Interviewer: This site mixes acidic side chains, exposed loop backbone and hydrophobic patches, so a binder has to bury greasy surface without stranding polar groups. The target is a type II toxin-antitoxin system RelB/DinJ family antitoxin from Coriobacteriia, and the binder is an antibody Fv.

Target sequence: MRIDADLKAAFEGTLRGIGVDPTCAMRSFAFQIVLEGSIPFDPVDAGFEAGGKTAVTSVKIPEDVAGEMESVLKGLGTNFSQAVRLLALQTTALGGMPFAAGIPREAS

Starting Fv: VH: EVQLVQSGAEVKKPGSSVKVSCKASGGSFRSFILSWVRQAPGQGLEWMGAINLRRGYTNYAQKFQGRVTITADESTSTAYMELSSLRSEDTAVYYCARRELGRSNLSYWGQGTLVTVSS VL: NFMLTQPHSVSESPGKTVTISCTRSSGNIGNALVQWYQQRPGSAPTTVIYEDNKRPSGVPDRFSGSIDSSSNSASLTISGLKTEDEADYYCQSAEGIKLGLIFGGGTKLTVL

Here is the predicted structure of the unmutated complex.
Amino acid sequence: MRIDADLKAAFEGTLRGIGVDPTCAMRSFAFQIVLEGSIPFDPVDAGFEAGGKTAVTSVKIPEDVAGEMESVLKGLGTNFSQAVRLLALQTTALGGMPFAAGIPREAS
Amino acid sequence: EVQLVQSGAEVKKPGSSVKVSCKASGGSFRSFILSWVRQAPGQGLEWMGAINLRRGYTNYAQKFQGRVTITADESTSTAYMELSSLRSEDTAVYYCARRELGRSNLSYWGQGTLVTVSS
Amino acid sequence: NFMLTQPHSVSESPGKTVTISCTRSSGNIGNALVQWYQQRPGSAPTTVIYEDNKRPSGVPDRFSGSIDSSSNSASLTISGLKTEDEADYYCQSAEGIKLGLIFGGGTKLTVL
Repeated sequence: MRIDADLKAAFEGTLRGIGVDPTCAMRSFAFQIVLEGSIPFDPVDAGFEAGGKTAVTSVKIPEDVAGEMESVLKGLGTNFSQAVRLLALQTTALGGMPFAAGIPREAS
Repeated sequence: EVQLVQSGAEVKKPGSSVKVSCKASGGSFRSFILSWVRQAPGQGLEWMGAINLRRGYTNYAQKFQGRVTITADESTSTAYMELSSLRSEDTAVYYCARRELGRSNLSYWGQGTLVTVSS
Repeated sequence: NFMLTQPHSVSESPGKTVTISCTRSSGNIGNALVQWYQQRPGSAPTTVIYEDNKRPSGVPDRFSGSIDSSSNSASLTISGLKTEDEADYYCQSAEGIKLGLIFGGGTKLTVL
């Protein structure tokens, strides 16, 4: 998928600055979308001044998770590239991950 | 069985506000995206906004931005839509409708609430 | 943002087949899933097709949905028309990641 090069650098730099691997972050995000059936944070576009250059980023996601994730995102009218762009914007703006990975707990 | 039960019809004056309730039963309240959709007499369906009940975030159609507020109270399993600065063109039936997480359709609809705005 | 355009009205005789179109103004129709709702006067809408071509339980198999990428449209097809199919029909797609929905303008189906 393609993403603004400056945004990608800010995203990866932010994550590595807190000890989080960017590939693991993107996999956790894909899994969390499947678990919740939606975007696991308020997808506010924080605005980012694009440098005009694009970069390619890729992440290997298990095929069954990728299929379910793509179905959820298509139901929202979006795709993983747009969702990752919003993850990068939010991560950069917050200085950390915008969601906690894992199964959301409900009262039992 | 999932049900959405809305508050009763209201008659309002221009410039006032209305707050319509939508009580959900059957299933977990936090498992849904809840939309508000209105329909003026003889007109089509118009999306107003929605809330992700699990995460609490909202989005509103640009037409209603600044006039609509969608909230929820988990303790009563009730969502609310408040529309302010009412005008005669806001006369409509207001529906709440839910989308199950991981699905794309509005699978359950409330019965509708008629709001009439007249002087 | 995009619009979904439907014919204002269609009519057909009992036993015949009708197709209601839903054309997307910008971006690909296939970028989001399309739903179809039936609404009878005085009632809330009910789903007849979801996720392009799936039927909820209890919806007869004479209702079908399809996507045509070349015309950038979705279609609802109702075969073996019955008088009880007389209603308004709306297509719906999602607008984007922020929970947005777009409805078509609606089609009044008359069964003569």

How should the comparisons be read?

Designer: Every structure and outcome here is computed, and none is measured. Each variant is compared with the parent, the best design so far. Antibody residues carry HC or LC for heavy or light chain, and all others belong to the target. Numbering is sequential along each chain, with no antibody scheme applied.

Interviewer: How does HC Tyr57→Arg + HC Gly102→Arg + LC Leu33→Asn change binding?

Designer: It erodes predicted binding. In the parent, HC Tyr57 in CDR-H2 hydrogen-bonds to the Ile39 backbone and lies against Phe41, Asp42 and Pro43. HC Gly102 in CDR-H3 shares a backbone hydrogen bond with Gly37, and LC Leu33 in CDR-L1 rests on Lys74 and Gly75. The variant cannot be placed reliably, and no single replacement can be blamed.

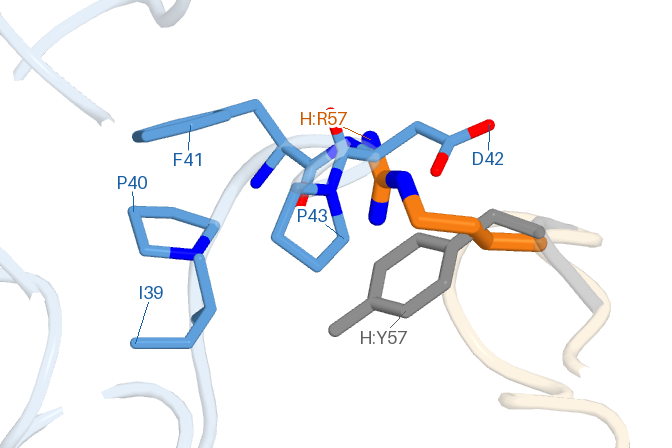
HC Tyr57→Arg laid onto the parent's pose near Ile39 to Pro43, with the old side chain gray, the new one orange and target residues blue. Each close-up shows one of several predicted models, with close polar atoms joined by dashes; the discussion ignores those that don't recur across predictions.

Interviewer: In which direction does HC Ser31→His + HC Arg55→Val push binding?

Designer: Sharply downward, in the prediction. HC Ser31 in CDR-H1 only grazes Glu106, whereas HC Arg55 in CDR-H2 forms a salt bridge with Glu36, leans on Pro40 and hydrogen-bonds to its backbone. Valine's side chain can make neither polar link, a plausible cause, though the variant's pose is uncertain.

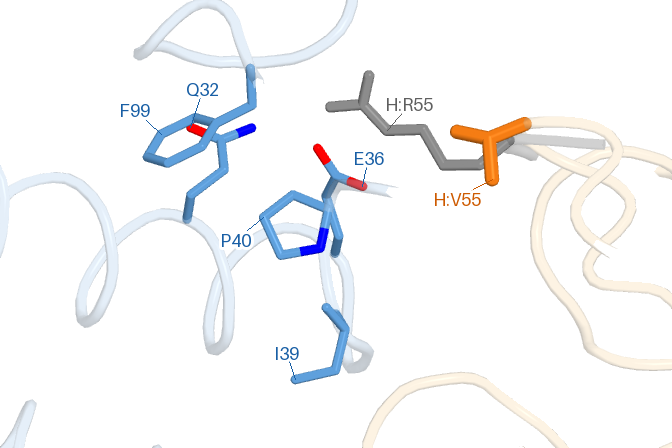
HC Arg55→Val laid onto the parent's pose, near Glu36 and Pro40.

Interviewer: Would HC Tyr57→Asn + LC Gly30→Trp + LC Asn31→His leave binding unaffected?

Designer: No, it is expected to drop steeply. In the parent's CDR-L1, LC Gly30 hydrogen-bonds through its backbone to Lys74, and LC Asn31 brushes Lys74, Gly77 and Thr78. No dependable pose emerges, so the cause could be the lost HC Tyr57 ring, the added light-chain bulk, or both.

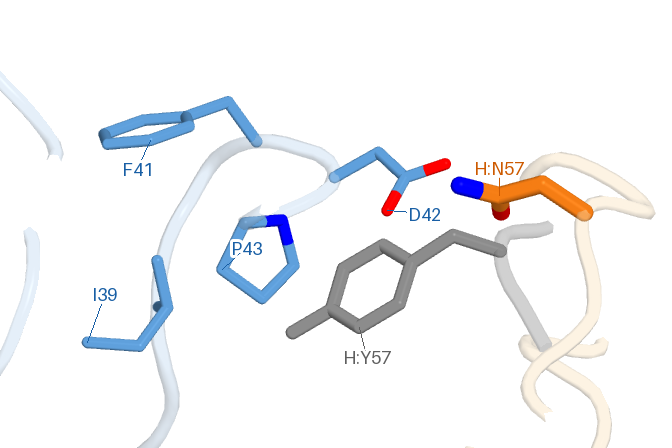
HC Tyr57→Asn laid onto the parent's pose, near Ile39, Phe41, Asp42 and Pro43.

Interviewer: What does LC Leu33→Asp + LC Ala94→Arg do to binding?

Designer: It badly erodes modelled binding. LC Ala94 in CDR-L3 sits against Leu76, beside the stretch that LC Leu33 covers. The new contacts are unresolved, but both replacements put charge where nonpolar side chains were packed, and burying charge is probably costly here.

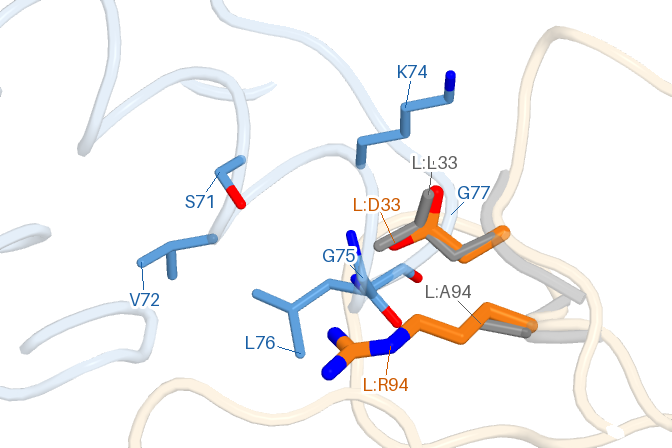
LC Ala94→Arg + LC Leu33→Asp laid onto the parent's pose, near Lys74, Gly75 and Leu76.

Interviewer: Which way does HC Arg54→Leu move binding?

Designer: Upward, as computed, and this variant becomes the parent. The CDR-H2 arginine touches Glu36 and pairs with Glu106. Leucine gives up that salt bridge but packs against both Glu36 and Pro104. HC Phe32 now meets the same two residues and HC Ile33 reaches Ser38, while HC Leu101 and HC Gly102 lose their hold on Gly37. The broader packing apparently outweighs the lost polar links.

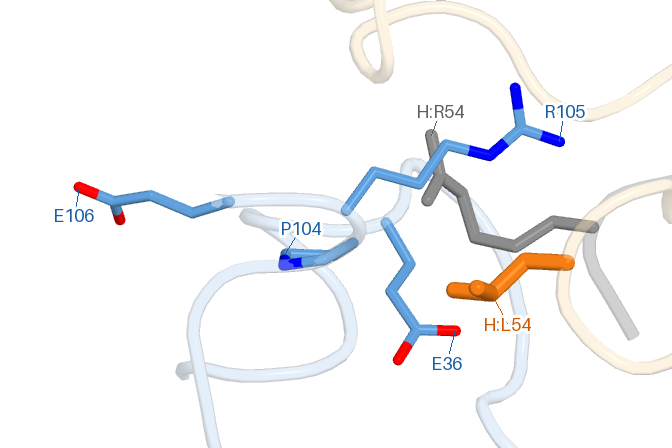
HC Arg54→Leu with Glu36, Pro104, Arg105 and Glu106.

Interviewer: Is binding indifferent to HC Arg55→His + HC Tyr57→Arg + LC Leu33→Tyr?

Designer: No, predicted binding falls a long way. Both heavy-chain replacements remove side chains that hold the Ile39 to Pro43 loop, which seems the likeliest cause. LC Leu33 in this parent also shares a backbone hydrogen bond with Lys74, but without a trustworthy pose its replacement is hard to judge.

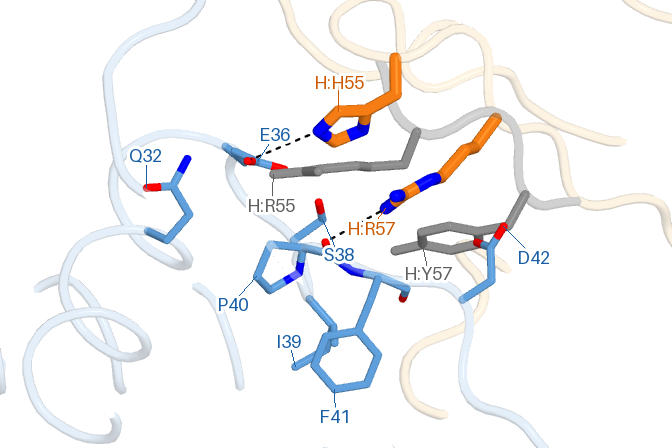
HC Tyr57→Arg + HC Arg55→His with Glu36 and Ser38 to Asp42.

Interviewer: How does HC Tyr57→Lys alone change binding?

Designer: It severely weakens predicted binding and leaves the pose uncertain. As a lone replacement, it shows that this position matters in itself. Lysine could in principle pair with Asp42, but a flexible chain presumably cannot replace a ring that spans Phe41 to Pro43 while bonding to the Ile39 backbone.

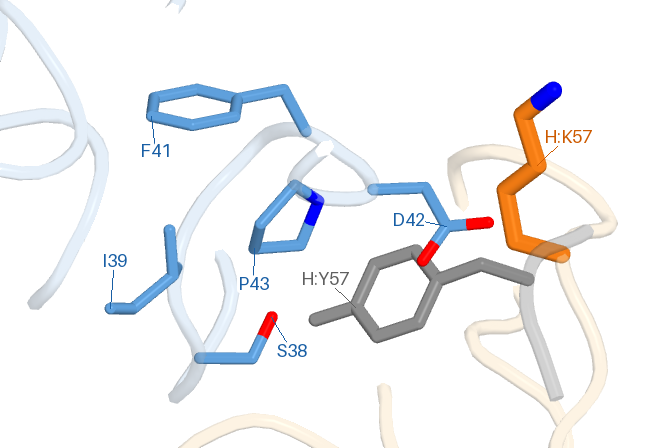
HC Tyr57→Lys with Ile39, Phe41, Asp42 and Pro43.

Interviewer: Where does HC Gly102→Arg + LC Leu33→Phe push binding?

Designer: Upward in the model, and both replacements carry forward. HC Gly102 has no stable contact in this parent, whereas arginine reaches Glu68 for a salt bridge. LC Phe33 lacks the backbone bond to Lys74 but still covers Lys74 and Gly75, and extends to Ser71. Either the charge pair or the larger ring could supply the gain.

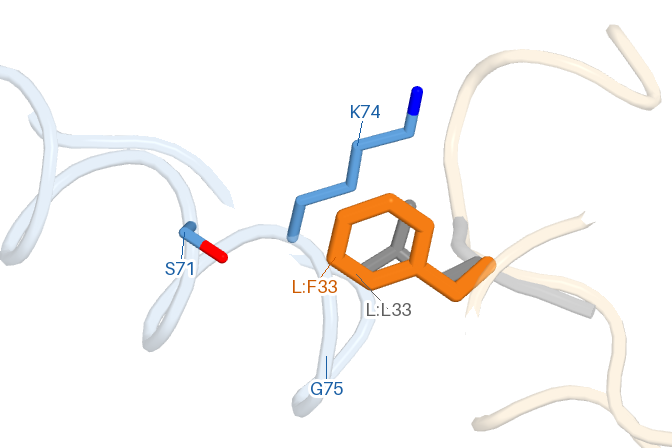
LC Leu33→Phe with Ser71, Lys74 and Gly75.

Interviewer: Is it true that HC Tyr57→Arg + LC Phe33→Asn + LC Lys98→Ser would leave binding unaffected?

Designer: No, computed binding drops heavily. Two interface rings disappear along with LC Lys98, which in the parent's CDR-L3 pairs with Asp42 and lies against Pro43. The variant has no reliable placement, but thinner coverage of both the loop and the helix is a reasonable inference.

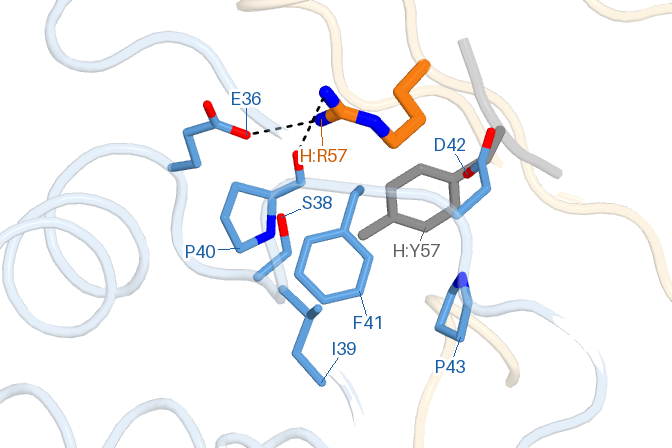
HC Tyr57→Arg with Glu36 and Ser38 to Pro43.

Interviewer: Briefly, what does LC Gly30→Leu + LC Phe33→Tyr + LC Ile97→Pro do?

Designer: It boosts predicted binding and becomes the parent. LC Leu30 keeps the backbone bond to Lys74. LC Tyr33 preserves the ring's packing and adds a hydrogen bond to Ser71. In CDR-L3, LC Pro97 retains isoleucine's contacts with Pro43, Thr78 and Leu86 but loses Ile39 and Ala83. Elsewhere, HC Ser28 engages Glu106 and HC Phe29 bonds to the Ala107 backbone. The new hydroxyl may help, as may a loop stiffened by proline, but the effects cannot be separated.

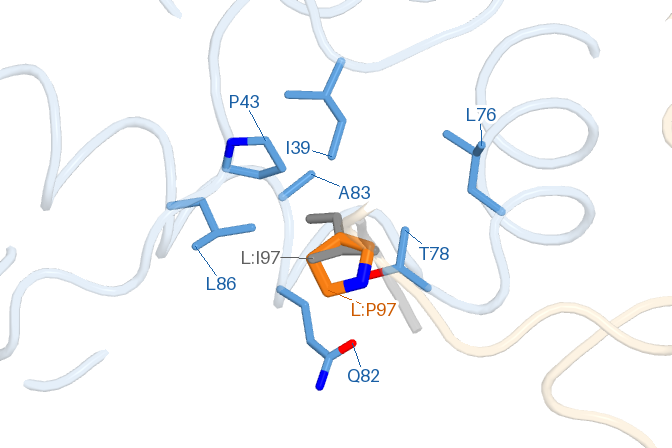
LC Ile97→Pro with Ile39, Pro43, Thr78, Ala83 and Leu86.

Interviewer: In which direction does HC Asn52→Leu + HC Arg55→His take binding?

Designer: Downward, by prediction. HC Asn52 in CDR-H2 hydrogen-bonds to Ser38, which leucine merely touches. HC His55 stays against Pro40 but loses the bond to its backbone, and the Glu36 salt bridge becomes a hydrogen bond. New contacts from HC Arg30 to Glu106 and HC Arg99 to Gly75 apparently cannot offset the weaker polar network.

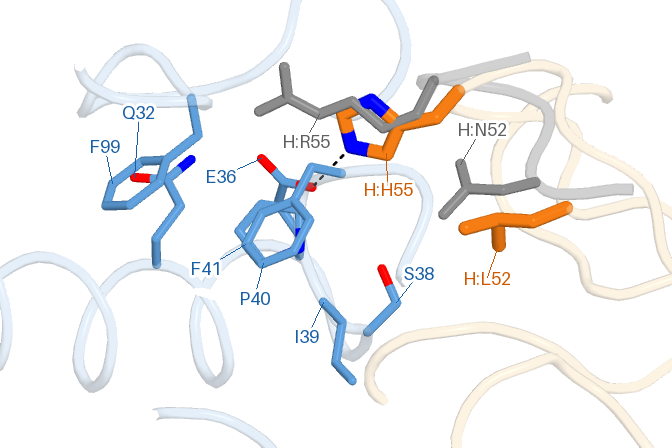
HC Arg55→His + HC Asn52→Leu with Glu36, Ser38 and Pro40.

Interviewer: Would HC Arg98→Thr leave binding as it is?

Designer: Yes, modelled binding is essentially unaffected, and the parent stays. This CDR-H3 arginine hydrogen-bonds to the backbone of Ser108, the last target residue, while threonine finds no lasting partner. Some CDR-H1 contacts also fade, and HC Arg102 gains a bond to the Leu35 backbone. That may compensate, or a bond to the chain's end may be worth little.

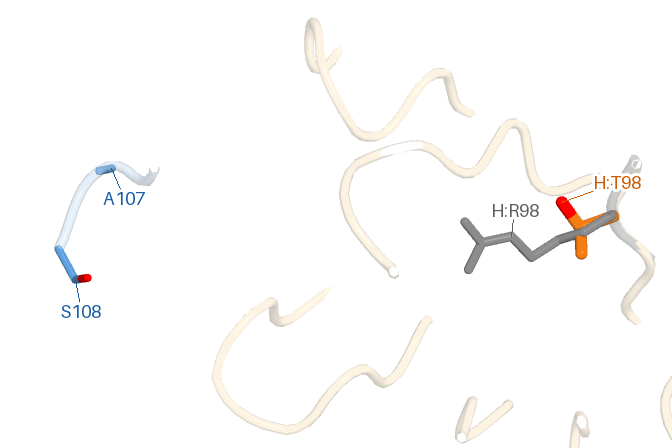
HC Arg98→Thr with Ala107 and Ser108.

Interviewer: How does HC Ser28→Thr + HC Tyr57→Arg + LC Tyr33→Asn affect binding?

Designer: It greatly erodes predicted binding. HC Thr28 in CDR-H1 lets go of Glu106, and LC Asn33 keeps Lys74 but loses Ser71 and Gly75. HC Arg57 pairs with Glu36, bonds to the Pro40 backbone and lies along Pro40 to Asp42, yet abandons Ile39 and Pro43. The new salt bridge seems poor compensation for what the two tyrosines provide.

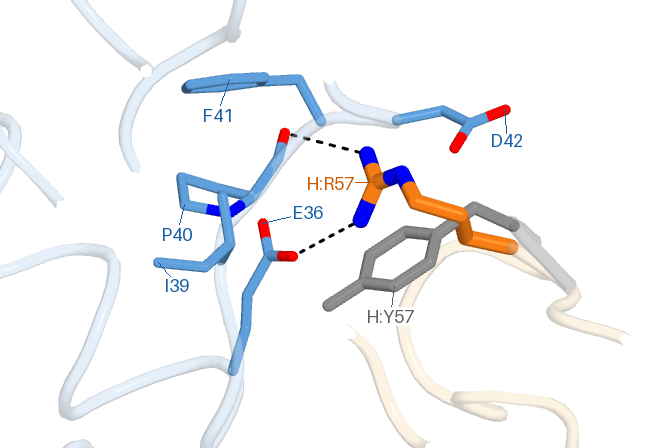
HC Tyr57→Arg with Glu36 and Ile39 to Asp42, the parent laid onto the variant's pose.

Interviewer: Which way does HC Arg55→Lys + HC Leu101→Phe + LC Tyr33→Phe push binding?

Designer: Far downward, as modelled. HC Lys55 keeps the Glu36 salt bridge but loses Pro40, and LC Phe33 loses the Ser71 hydrogen bond. In CDR-H3, HC Leu101 only skims Leu35 to Gly37, and phenylalanine just grazes Val34. HC Ser28 also parts from Glu106, and LC Pro97 from Pro43. Charge alone may not substitute for HC Arg55, though the other replacements could share the blame.

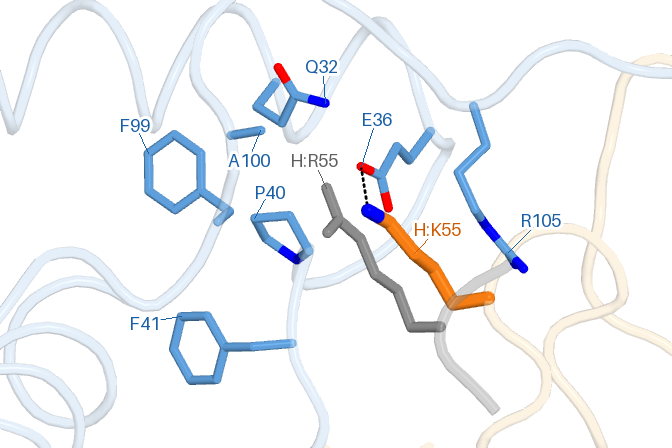
HC Arg55→Lys with Gln32, Glu36, Pro40 and Phe41.

Interviewer: Does binding stay put with HC Phe32→Pro + HC Arg55→Thr?

Designer: No, it is predicted to fall sharply. HC Phe32 in CDR-H1 covers Glu36, Pro104 and Ala107, while proline hardly reaches Ala107. HC Thr55 bonds to Asp42 in place of Glu36 and Pro40. HC Leu54 picks up Arg105 to Ala107 and HC Ile33 leaves Ser38, suggesting a shift to a poorer fit.

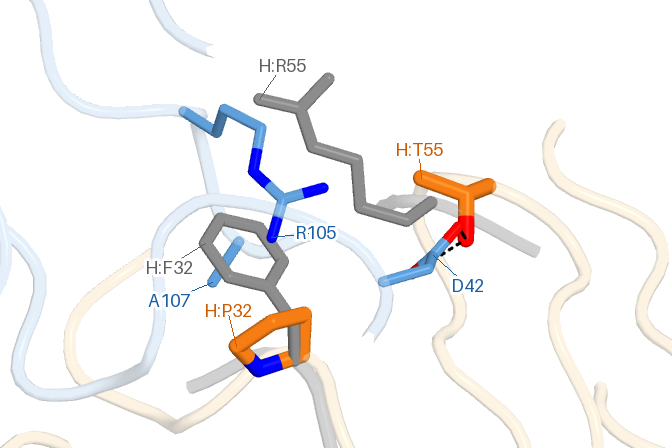
HC Arg55→Thr + HC Phe32→Pro with Asp42, Arg105 and Ala107, the parent laid onto the variant's pose.

Interviewer: What does HC Ser28→Asp do to binding?

Designer: It leaves computed binding about the same, so the parent is kept. Serine touches and hydrogen-bonds to Glu106, whereas aspartate makes no persistent contact. HC Phe29 loses its Ala107 bond, and HC Phe32 slips off Glu36 and Pro104, so this edge of the interface appears forgiving.

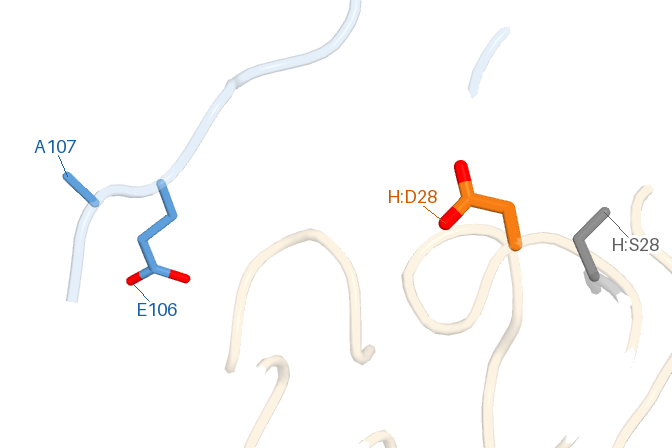
HC Ser28→Asp with Glu106 and Ala107.

Interviewer: On this parent, where does HC Tyr57→Lys push binding?

Designer: Steeply downward, in the prediction. Lysine touches only Asp42, giving up the Ile39 backbone bond and the packing against Phe41 and Pro43. LC Lys98 also loses its salt bridge to Asp42, perhaps because the two lysines compete. The gains elsewhere do not make this tyrosine dispensable.

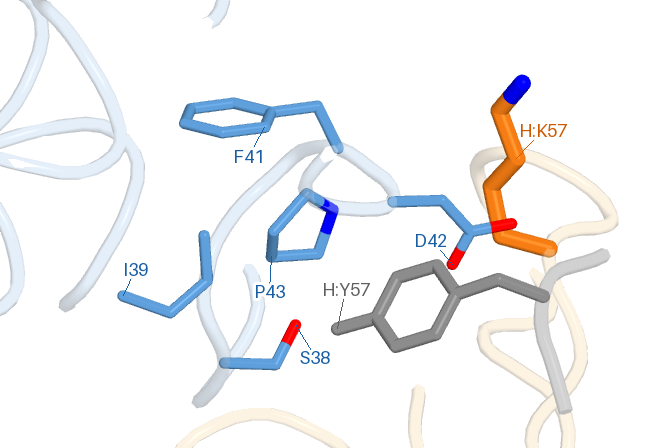
HC Tyr57→Lys with Ser38, Ile39 and Phe41 to Pro43.

Interviewer: Which design ranks best overall?

Designer: The one carrying HC Arg54→Leu + HC Gly102→Arg + LC Gly30→Leu + LC Leu33→Tyr + LC Ile97→Pro. Its predicted binding is far better than the starting design's, and its interface is modelled with confidence.

Its sequence: VH: EVQLVQSGAEVKKPGSSVKVSCKASGGSFRSFILSWVRQAPGQGLEWMGAINLLRGYTNYAQKFQGRVTITADESTSTAYMELSSLRSEDTAVYYCARRELRRSNLSYWGQGTLVTVSS VL: NFMLTQPHSVSESPGKTVTISCTRSSGNILNAYVQWYQQRPGSAPTTVIYEDNKRPSGVPDRFSGSIDSSSNSASLTISGLKTEDEADYYCQSAEGPKLGLIFGGGTKLTVL

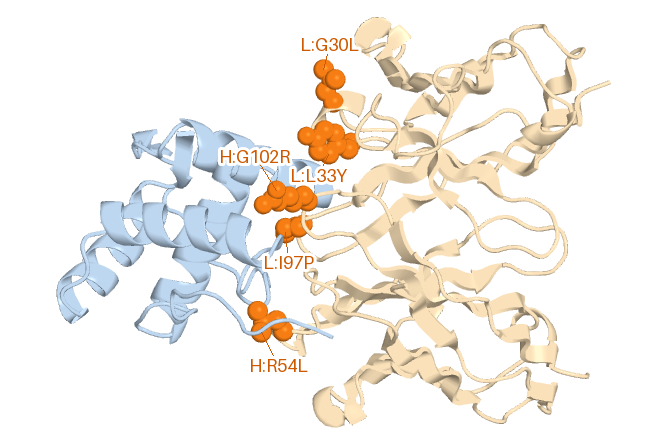
The whole final complex, target pale blue and binder pale orange, with side chains that differ from the start as orange spheres.

Interviewer: What does this target want from a binder?

Designer: The predictions favor a CDR-H2 that grips Glu36 to Pro43 through both hydrogen bonds and packing. HC Tyr57 has the clearest case, with its ring on the loop and its bond to the backbone. HC Arg55 links Glu36 to Pro40, and every variant replacing it does worse, although none changes it alone. Beside them, nonpolar HC Leu54 beats arginine, and polar HC Asn52 probably suits Ser38.

On the light chain, they favor an aromatic ring with a hydroxyl, LC Tyr33, over Ser71, Lys74 and Gly75. Compact LC Ala94 and LC Pro97 meet Leu76 and Leu86 respectively, and LC Lys98 pairs with Asp42. These preferences all rest on combined replacements. HC Ser28 and HC Arg98 each tolerate a change, and the bridge from HC Arg102 to Glu68 does not persist in the final model.

The predictions argue against trading interface rings for charged or small polar side chains, shortening HC Arg55 even when its charge survives, and putting charge into the packing around Gly75 and Leu76.